# Designing a Minibinder Against the ALG13 Subunit of UDP-N-acetylglucosamine Transferase

The target was the ALG13 subunit of UDP-N-acetylglucosamine transferase from an unclassified *Microbacterium*, and the binder was a minibinder of 80 residues. The site posed a mixed chemical problem. Greasy side chains on the target's helices offered a surface that rewards burial, but serines, a threonine, an aspartate and a histidine lay close by, and these lose out if they are covered without a polar partner. A binder therefore had to be oily in one place and polar a few residues away.

All structures and all binding outcomes reported here were calculated, never measured, so whether any design binds in reality remains unknown.

Target sequence: MPSVLDEFDAFASEAPEHALRVFVTLGTIRPYRFDALVEGVLSSGVATDSTVWQLGVTSRAGLPGKVFEQMSSAAFDEAVAEADVVVTHAGVGSILALLNAGKFPIVVARRRARGEHVDDHQLQAAALIERTGVGVVAEPHEVTPGLVEHAARMRVLAR

Starting design: LSKIEIEFLVVAFAIAALKKEYSDDAFYDDYMLDEEEKGKYWAVFHVEDKGEELFHYFNIVLKDGKFKIESESSEDAADN

The predicted pose of the binder on its target:
């Protein structure tokens, strides 16, 4: 039986001619915060007034752009469609939604050692993404302008 | 297939079912999945929809290369 990820191919496309629009999504997993990813994206300087953040229980004062705790399915799909790059926690459901929308995600696994999840299970999903080549895996501090520019040039096709 | 590859398949199948049951505003990112025996999966999703919190349970079987819901149920999460 084939993996669901085998139904996707990644390919390079033309770089956007506008400033890159970033969507950061942490899922809605409770009660675990993912502060490291928010701080990594913020400190790298990739976030702008066009950035959309879906943070669940995570909060941070002074973020540029628009911040949501949770989003309707329609709002989530719009944020994905308008984004040049999506930075996501390594939730299976989140990854599936992004691949189906043709995005090449930057995937950052929540870690037990940082109090971000009950265990390190997300590392398994991240490892699979890396092996299949339908996204790129990063630690929070590795979400750099260069990685964001790379991901912005990539697309994913279903089937 | 590895455990995580199977998880992607089962979660994709379960999400399709949850989308039929709950509103467009529902959240169900929080779940547990276990393989009870080869080709039999138990899953629980913590669903938040319209201000209600529920546990949505699945028993899913893989037979002849296709997933099928063997049973499903839900209960209020207020007691948990």

In the starting model, the binder's first helix lay against the target's Val4, Leu5, Val92, Ile95, Leu96 and Leu128. A binder loop ran past the target's Thr28 and Ser73, and the binder's Leu1, Leu62 and Phe67 met the target's Met1. Each design below was compared with the baseline, meaning the best design up to that point.

## 1. Leu9→Asn and Asp29→Pro

Leu9, on the binder's first helix, lay against the target's Met1 and Val4. Asp29, in the loop, hydrogen-bonded to Thr28 of the target, both to its backbone and to its side chain.

The double mutant was predicted to strengthen binding and became the baseline. The Asn9 side chain hydrogen-bonded to the target backbone at Pro2 and Val4, while Pro29 exchanged the Thr28 bonds for contact with Phe76. An amide probably suits the exposed polar backbone there better than an oily chain, though the two mutations were not separated.

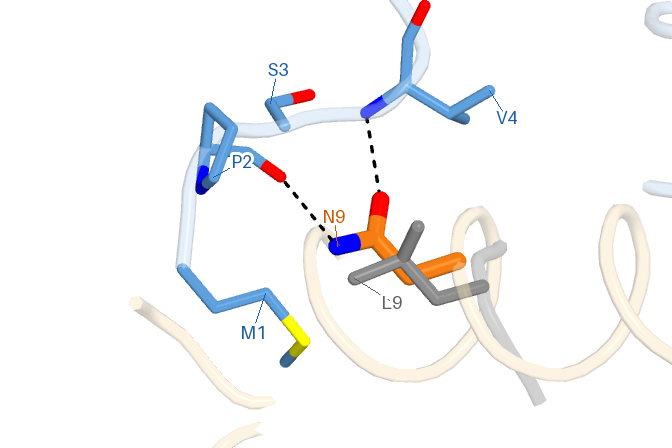
Leu9→Asn beside the target's Met1, Pro2, Ser3 and Val4, with the old side chain in gray, the new one in orange and the target's residues in blue. Here and below, any dashes link polar atoms that lie close in one sampled model; the discussion ignores those that don't recur across predictions.

## 2. Ile4→His and Ala26→Leu

Ile4, near the start of the first helix, was buried against the target's Gln124, Ala125 and Leu128. Ala26, in the loop, only grazed Ser73.

This design came out behind in the prediction, and the baseline stood. His4 kept only Gln124, and Glu7 of the binder lost its hydrogen bond to the target's His121. Leu26 gained a hydrogen bond from its own backbone to Ser73. The more polar His4 was probably a poorer match for Ala125 and Leu128, but the pair was tested only together.

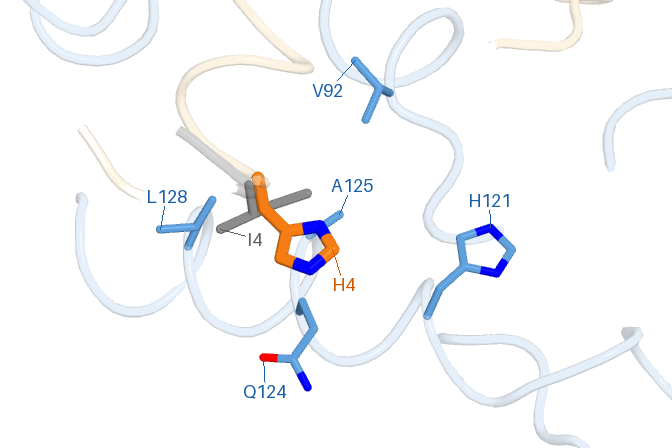
Ile4→His beside the target's Val92, His121, Gln124, Ala125 and Leu128.

## 3. Leu1→Val and Gly65→Ile

Leu1, at the binder's first position, touched the target's Met1, Pro2 and Ser3. Gly65, in a distant loop, came just within reach of Met1.

The modelled interaction got much weaker, and the baseline was kept. Val1 held on to Met1 alone, Ile65 made no lasting contact, and the binder shifted on the target. Contacts made by Glu7, Phe8 and Tyr28 were lost as well. The smaller Val1 may have covered too little of the target's first residues, although Ile65 could equally have caused the shift.

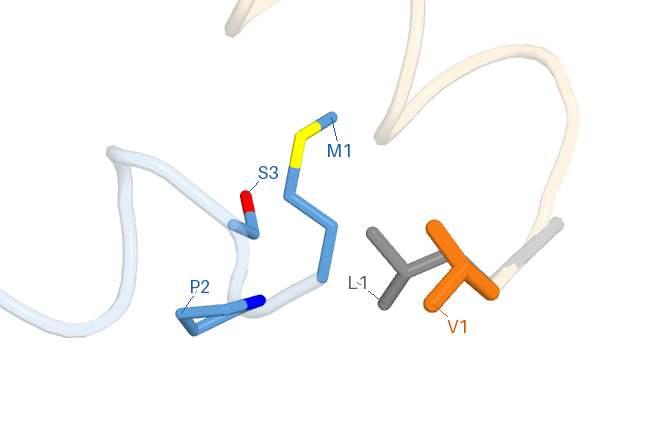
Leu1→Val beside the target's Met1, Pro2 and Ser3.

## 4. Tyr31→His

Tyr31, in the binder's loop, rested on the target's Val92 and Gly93. This mutation was made alone.

The histidine variant was expected to be a stronger binder and became the new baseline. His31 itself made no steady contact with the target. Elsewhere, Tyr28 reached Phe76 and the backbone of Ala26 hydrogen-bonded to Ser73, while Glu7, Phe8 and Asn9 each gave up a contact. These mixed changes do not clearly explain the gain.

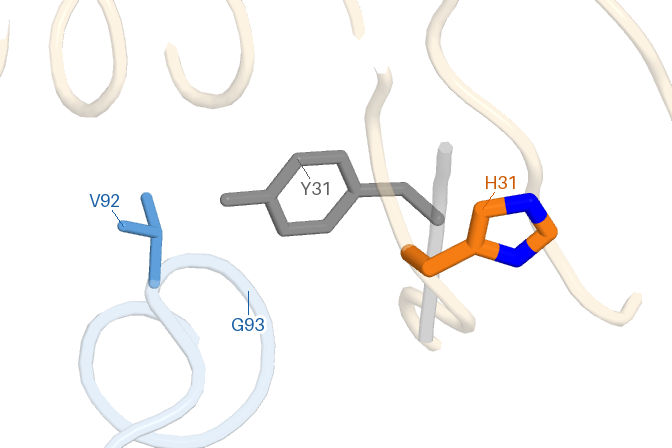
Tyr31→His beside the target's Val92 and Gly93.

## 5. Asp25→His, Phe27→Val, Tyr28→Lys and Glu36→Val

Three of these residues sat in the loop. Asp25 lay close to the target's Asp77, a residue of like charge. Phe27 made only slight contact with Ser73. Tyr28 touched Met71, Ser73 and Phe76, and its side chain hydrogen-bonded to the backbone of Met71. Glu36, on the first strand, had no steady contact.

The design came out ahead in the prediction and replaced the baseline. His25 hydrogen-bonded to Asp77 through its side chain and to Ser73 through its backbone. Lys28 lay against Ser72 and Ser73, Val27 still made only slight contact, and Val36 made none. Relief of the repulsion between two acids is a likely contributor, but four mutations came together and none can be given the credit.

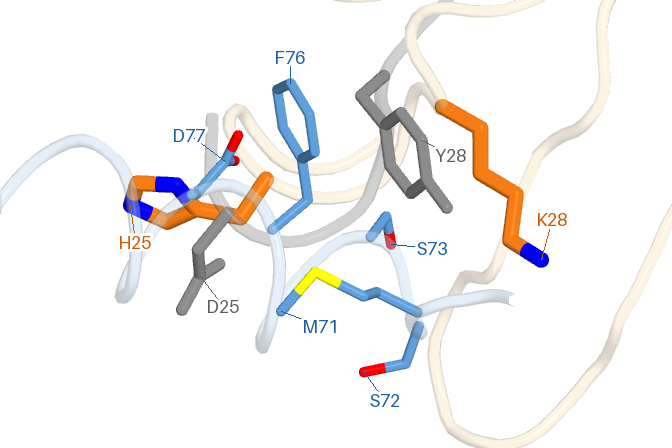
Tyr28→Lys and Asp25→His beside the target's Met71, Ser72, Ser73, Phe76 and Asp77.

## 6. Glu5→Asp and Phe8→Tyr

Both positions were on the first helix. Glu5 touched the target's Leu128. Phe8 was surrounded by the target's Leu5, Val92, Ile95, Leu96, Ala125, Leu128 and Ile129.

Binding was predicted to weaken, so the baseline remained. The binder settled in a different pose, in which Tyr8 met Met1 and Pro2 and its side chain hydrogen-bonded to the Met1 backbone, while Asp5 touched nothing steadily. The added hydroxyl probably fitted poorly among so many nonpolar side chains, though Glu5→Asp may have contributed.

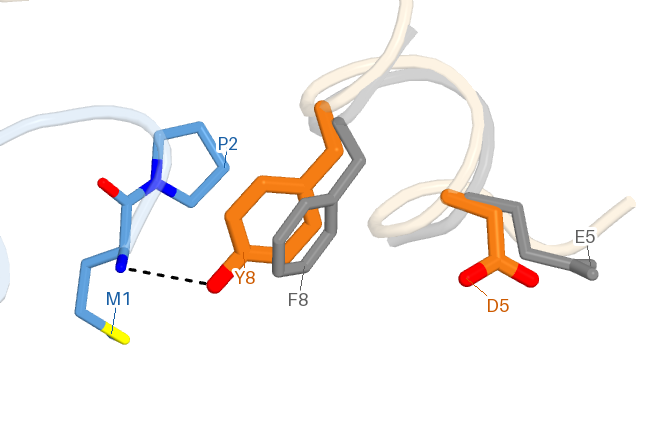
Phe8→Tyr and Glu5→Asp beside the target's Met1 and Pro2, with the old binder laid onto the new pose.

## 7. Leu1→Glu, Phe8→Ile, Asn9→Ala and Asp30→Asn

Leu1 touched the target's Met1 and Pro2, and Phe8 filled the same nonpolar pocket as before. The Asn9 side chain hydrogen-bonded to the backbone of Pro2 and Val4. Asp30, in the loop, hydrogen-bonded to Thr28.

The quadruple mutant was expected to be a far weaker binder, and the baseline was unchanged. In a different pose, Glu1, Ile8 and Ala9 all lacked steady contacts, and Asn30 lay against Val4. Ile8 is smaller than phenylalanine and has no ring, and Ala9 cannot hydrogen-bond through its side chain; either loss could have mattered.

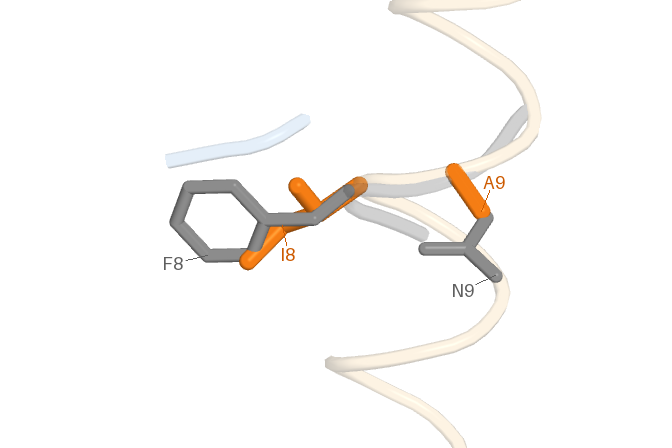
Phe8→Ile and Asn9→Ala, with the old binder laid onto the new pose and no target residue close enough to be drawn.

## 8. Glu5→Arg, Phe8→Tyr, Ile15→Leu and Asp30→Tyr

Glu5 touched Leu128, Phe8 occupied its pocket, and Ile15, farther along the helix, met Leu96. Asp30 again hydrogen-bonded to Thr28.

In the prediction this design fell behind the baseline, which was retained. The pose changed once more: Tyr8 reached only Met1, Tyr30 contacted Val4 and Leu96, and Arg5 and Leu15 had no steady partner. The polar hydroxyl of Tyr8 is again a plausible cause, but not an isolated one.

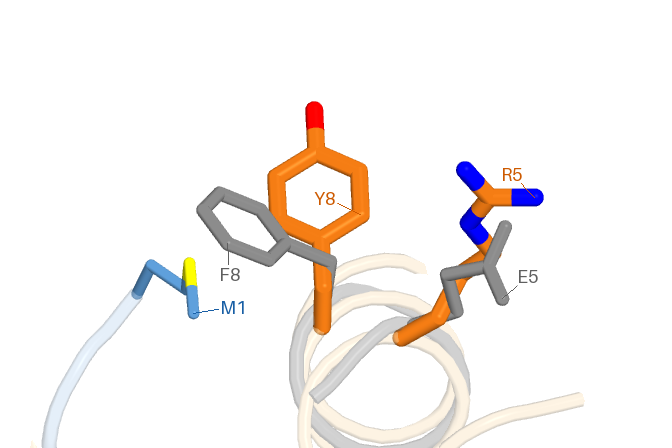
Phe8→Tyr and Glu5→Arg beside the target's Met1, with the old binder laid onto the new pose.

## 9. Lys28→Leu, Asp30→Pro, Glu48→Ile and Leu62→Ile

Lys28 lay against the target's Ser72 and Ser73, and Asp30 hydrogen-bonded to Thr28. Glu48, on the second strand, touched Ser72, and its side chain hydrogen-bonded to both the backbone and the side chain of Ser73. Leu62, on the third strand, covered Met1.

The modelled interaction became much weaker, leaving the baseline in place. Only Ile62 kept its contact. Leu28 and Ile48 had none, Pro30 merely brushed Gly93, and His25 lost Asp77. Nonpolar side chains probably could not replace the polar ones facing the serines and threonine, although the share of each is unknown.

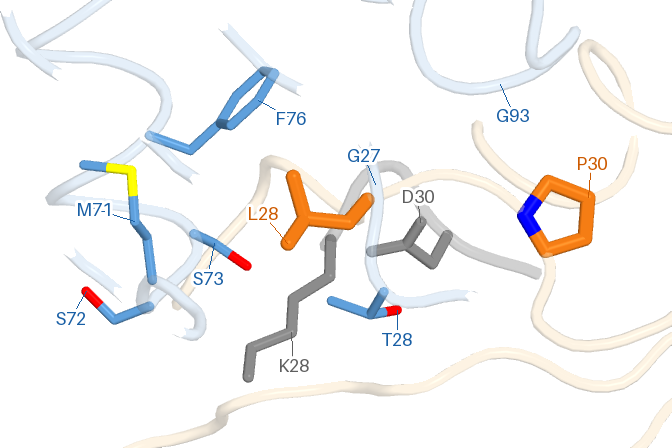
Lys28→Leu and Asp30→Pro beside the target's Gly27, Thr28, Met71, Ser72, Ser73, Phe76 and Gly93.

## 10. Phe8→Glu

Here Phe8, with its seven nonpolar neighbors on the target, was changed alone.

The glutamate variant was predicted to weaken binding, and the baseline held. Glu8 made only slight contact with Pro2, and the binder took up a different pose. A negative charge is costly to bury among nonpolar side chains, which probably explains the loss.

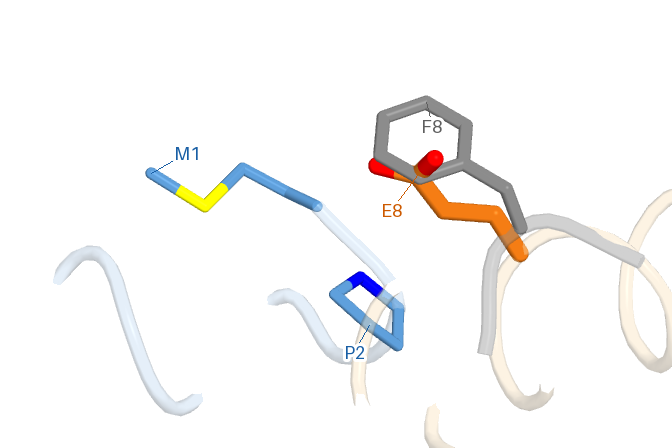
Phe8→Glu beside the target's Met1 and Pro2, with the old binder laid onto the new pose.

## 11. Ala16→Lys

Ala16, on the first helix, had no steady contact with the target.

The prediction put this design level with the baseline, which was not replaced. Lys16 also touched nothing steadily, in keeping with a position outside the interface.

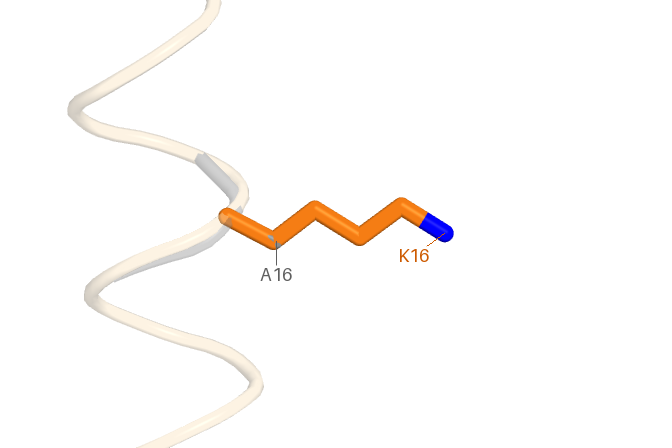
Ala16→Lys, with no target residue close enough to be drawn.

## 12. Glu48→Asp

Glu48 touched Ser72, and its side chain hydrogen-bonded to Ser73.

Predicted binding was essentially unchanged, and the baseline stayed. Asp48 hydrogen-bonded to Ser73 through its own backbone instead, and Ala12 lost Leu96. The shorter side chain probably reached less far, at no evident cost.

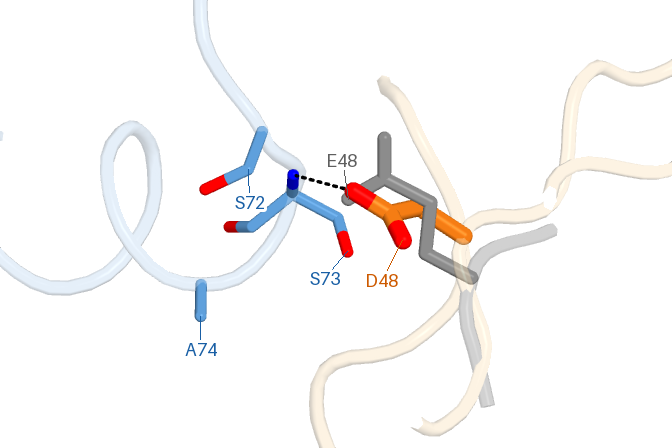
Glu48→Asp beside the target's Ser72, Ser73 and Ala74.

## 13. Ala26→Ser and Glu48→Asp

The backbone of Ala26 hydrogen-bonded to Ser73, the same target residue held by the Glu48 side chain.

The pair was expected to bind about as well as the baseline, which was kept. Ser26 preserved the backbone bond, as a small side chain plausibly would, and Asp48 lay against Ser73.

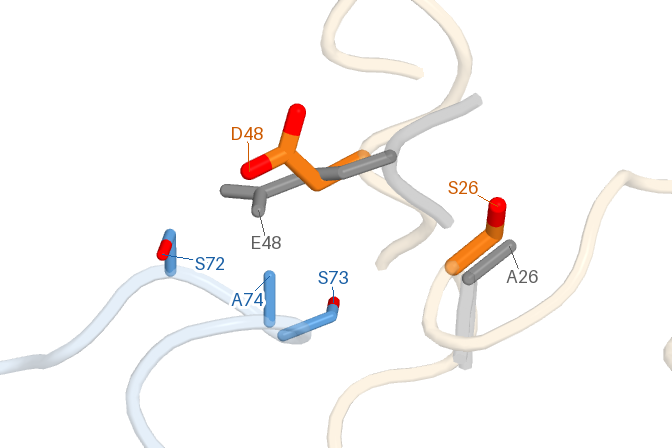
Glu48→Asp and Ala26→Ser beside the target's Ser72, Ser73 and Ala74.

## 14. Glu7→Gln, Phe8→Gln, Val11→Ile and Glu48→Gln

Glu7 touched Val92 and hydrogen-bonded to His121. Phe8 filled its pocket, Val11 met Val92 and Leu96, and Glu48 held Ser73.

This design was predicted to bind far more weakly, so the baseline persisted. In a different pose, Gln7 touched Pro2, Ile11 scarcely reached it, and Gln8 and Gln48 had no steady contact. A polar amide at position 8 probably suited the nonpolar pocket badly, but three other mutations accompanied it.

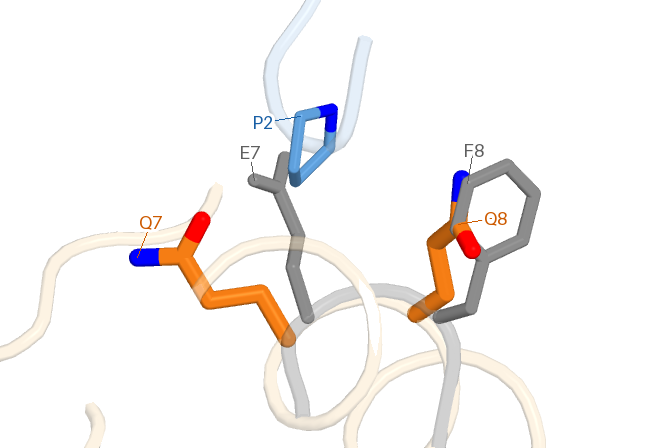
Phe8→Gln and Glu7→Gln beside the target's Pro2, with the old binder laid onto the new pose.

## 15. Phe67→Leu

Phe67, on the fourth strand, covered the target's Met1.

The modelled interaction neither gained nor lost appreciably, and the baseline remained. Leu67 still covered Met1, which Asn9 now touched too. Either nonpolar side chain apparently served.

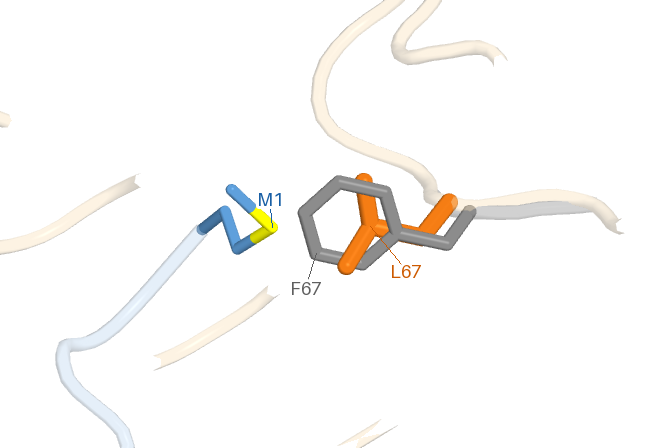
Phe67→Leu beside the target's Met1.

## 16. Ala16→Lys and Glu48→Asp

Ala16 had no steady contact, whereas Glu48 touched Ser72 and hydrogen-bonded to Ser73.

The combination came out even with the baseline, which was not displaced. Lys16 stayed free of the target, and the Asp48 side chain hydrogen-bonded to the Ser73 backbone. The retained acid probably preserved enough of the polar contact.

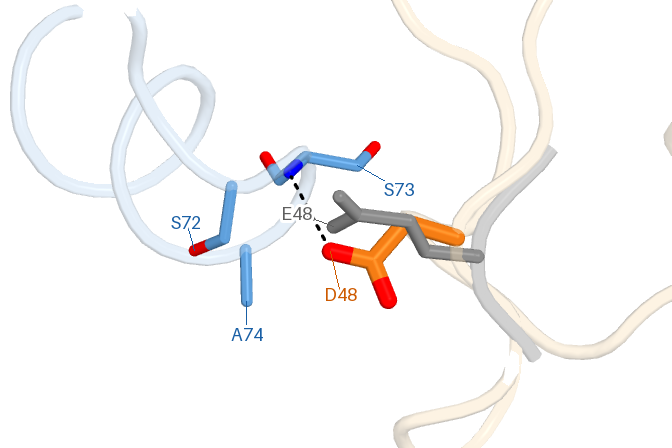
Glu48→Asp beside the target's Ser72, Ser73 and Ala74.

## The best design

The best design overall was the one from section 5, which carried Leu9→Asn, Asp25→His, Phe27→Val, Tyr28→Lys, Asp29→Pro, Tyr31→His and Glu36→Val. It was predicted to bind far more strongly than the starting design, and its interface was modelled with confidence.

Final design: LSKIEIEFNVVAFAIAALKKEYSDHAVKPDHMLDEVEKGKYWAVFHVEDKGEELFHYFNIVLKDGKFKIESESSEDAADN

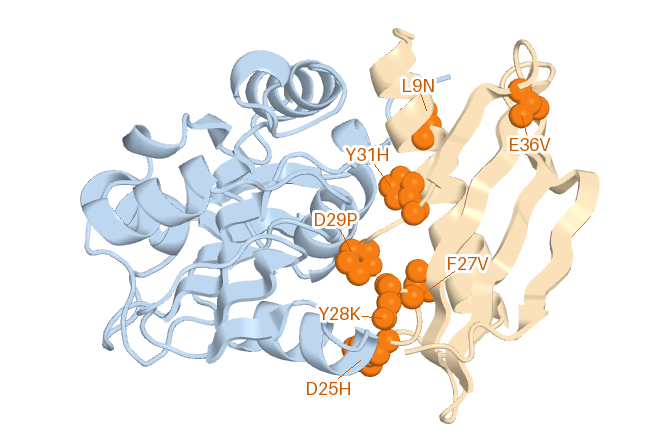
The whole final complex, with the target in pale blue, the binder in pale orange and the side chains that differ from the start as orange spheres.

## What this target wants from a binder

The predictions favor a nonpolar helix face centered on Phe8, set among the target's Leu5, Val92, Ile95, Leu96, Ala125, Leu128 and Ile129. Tyrosine, isoleucine, glutamate and glutamine there all accompanied weaker predicted binding, though only glutamate was tested alone. Ile4, Val11, Ala12 and Ile15 extended this face, and a nonpolar residue at position 4 seems preferable to histidine.

Beside it, position 9 appears to want a side chain that can hydrogen-bond to the target's backbone at Pro2 and Val4, as asparagine did. Leu1, Leu62 and Phe67 covered Met1, and leucine served equally well at position 67. Valine or glutamate at position 1 appeared only in much weaker combinations.

The loop and second strand call for polar chemistry. Near Asp77, histidine at position 25 looks more suitable than another acid. Asp30 faced Thr28, and every combination that replaced it fared worse. Position 48 accepted either acid near Ser73, while isoleucine and glutamine occurred only in much weaker combinations. Histidine at position 31 was favored for reasons the contacts leave open, and position 16 lay outside the interface and tolerated lysine.

Above all, the predictions advise against placing charge in the Phe8 pocket and, less certainly, against oily side chains facing the serines.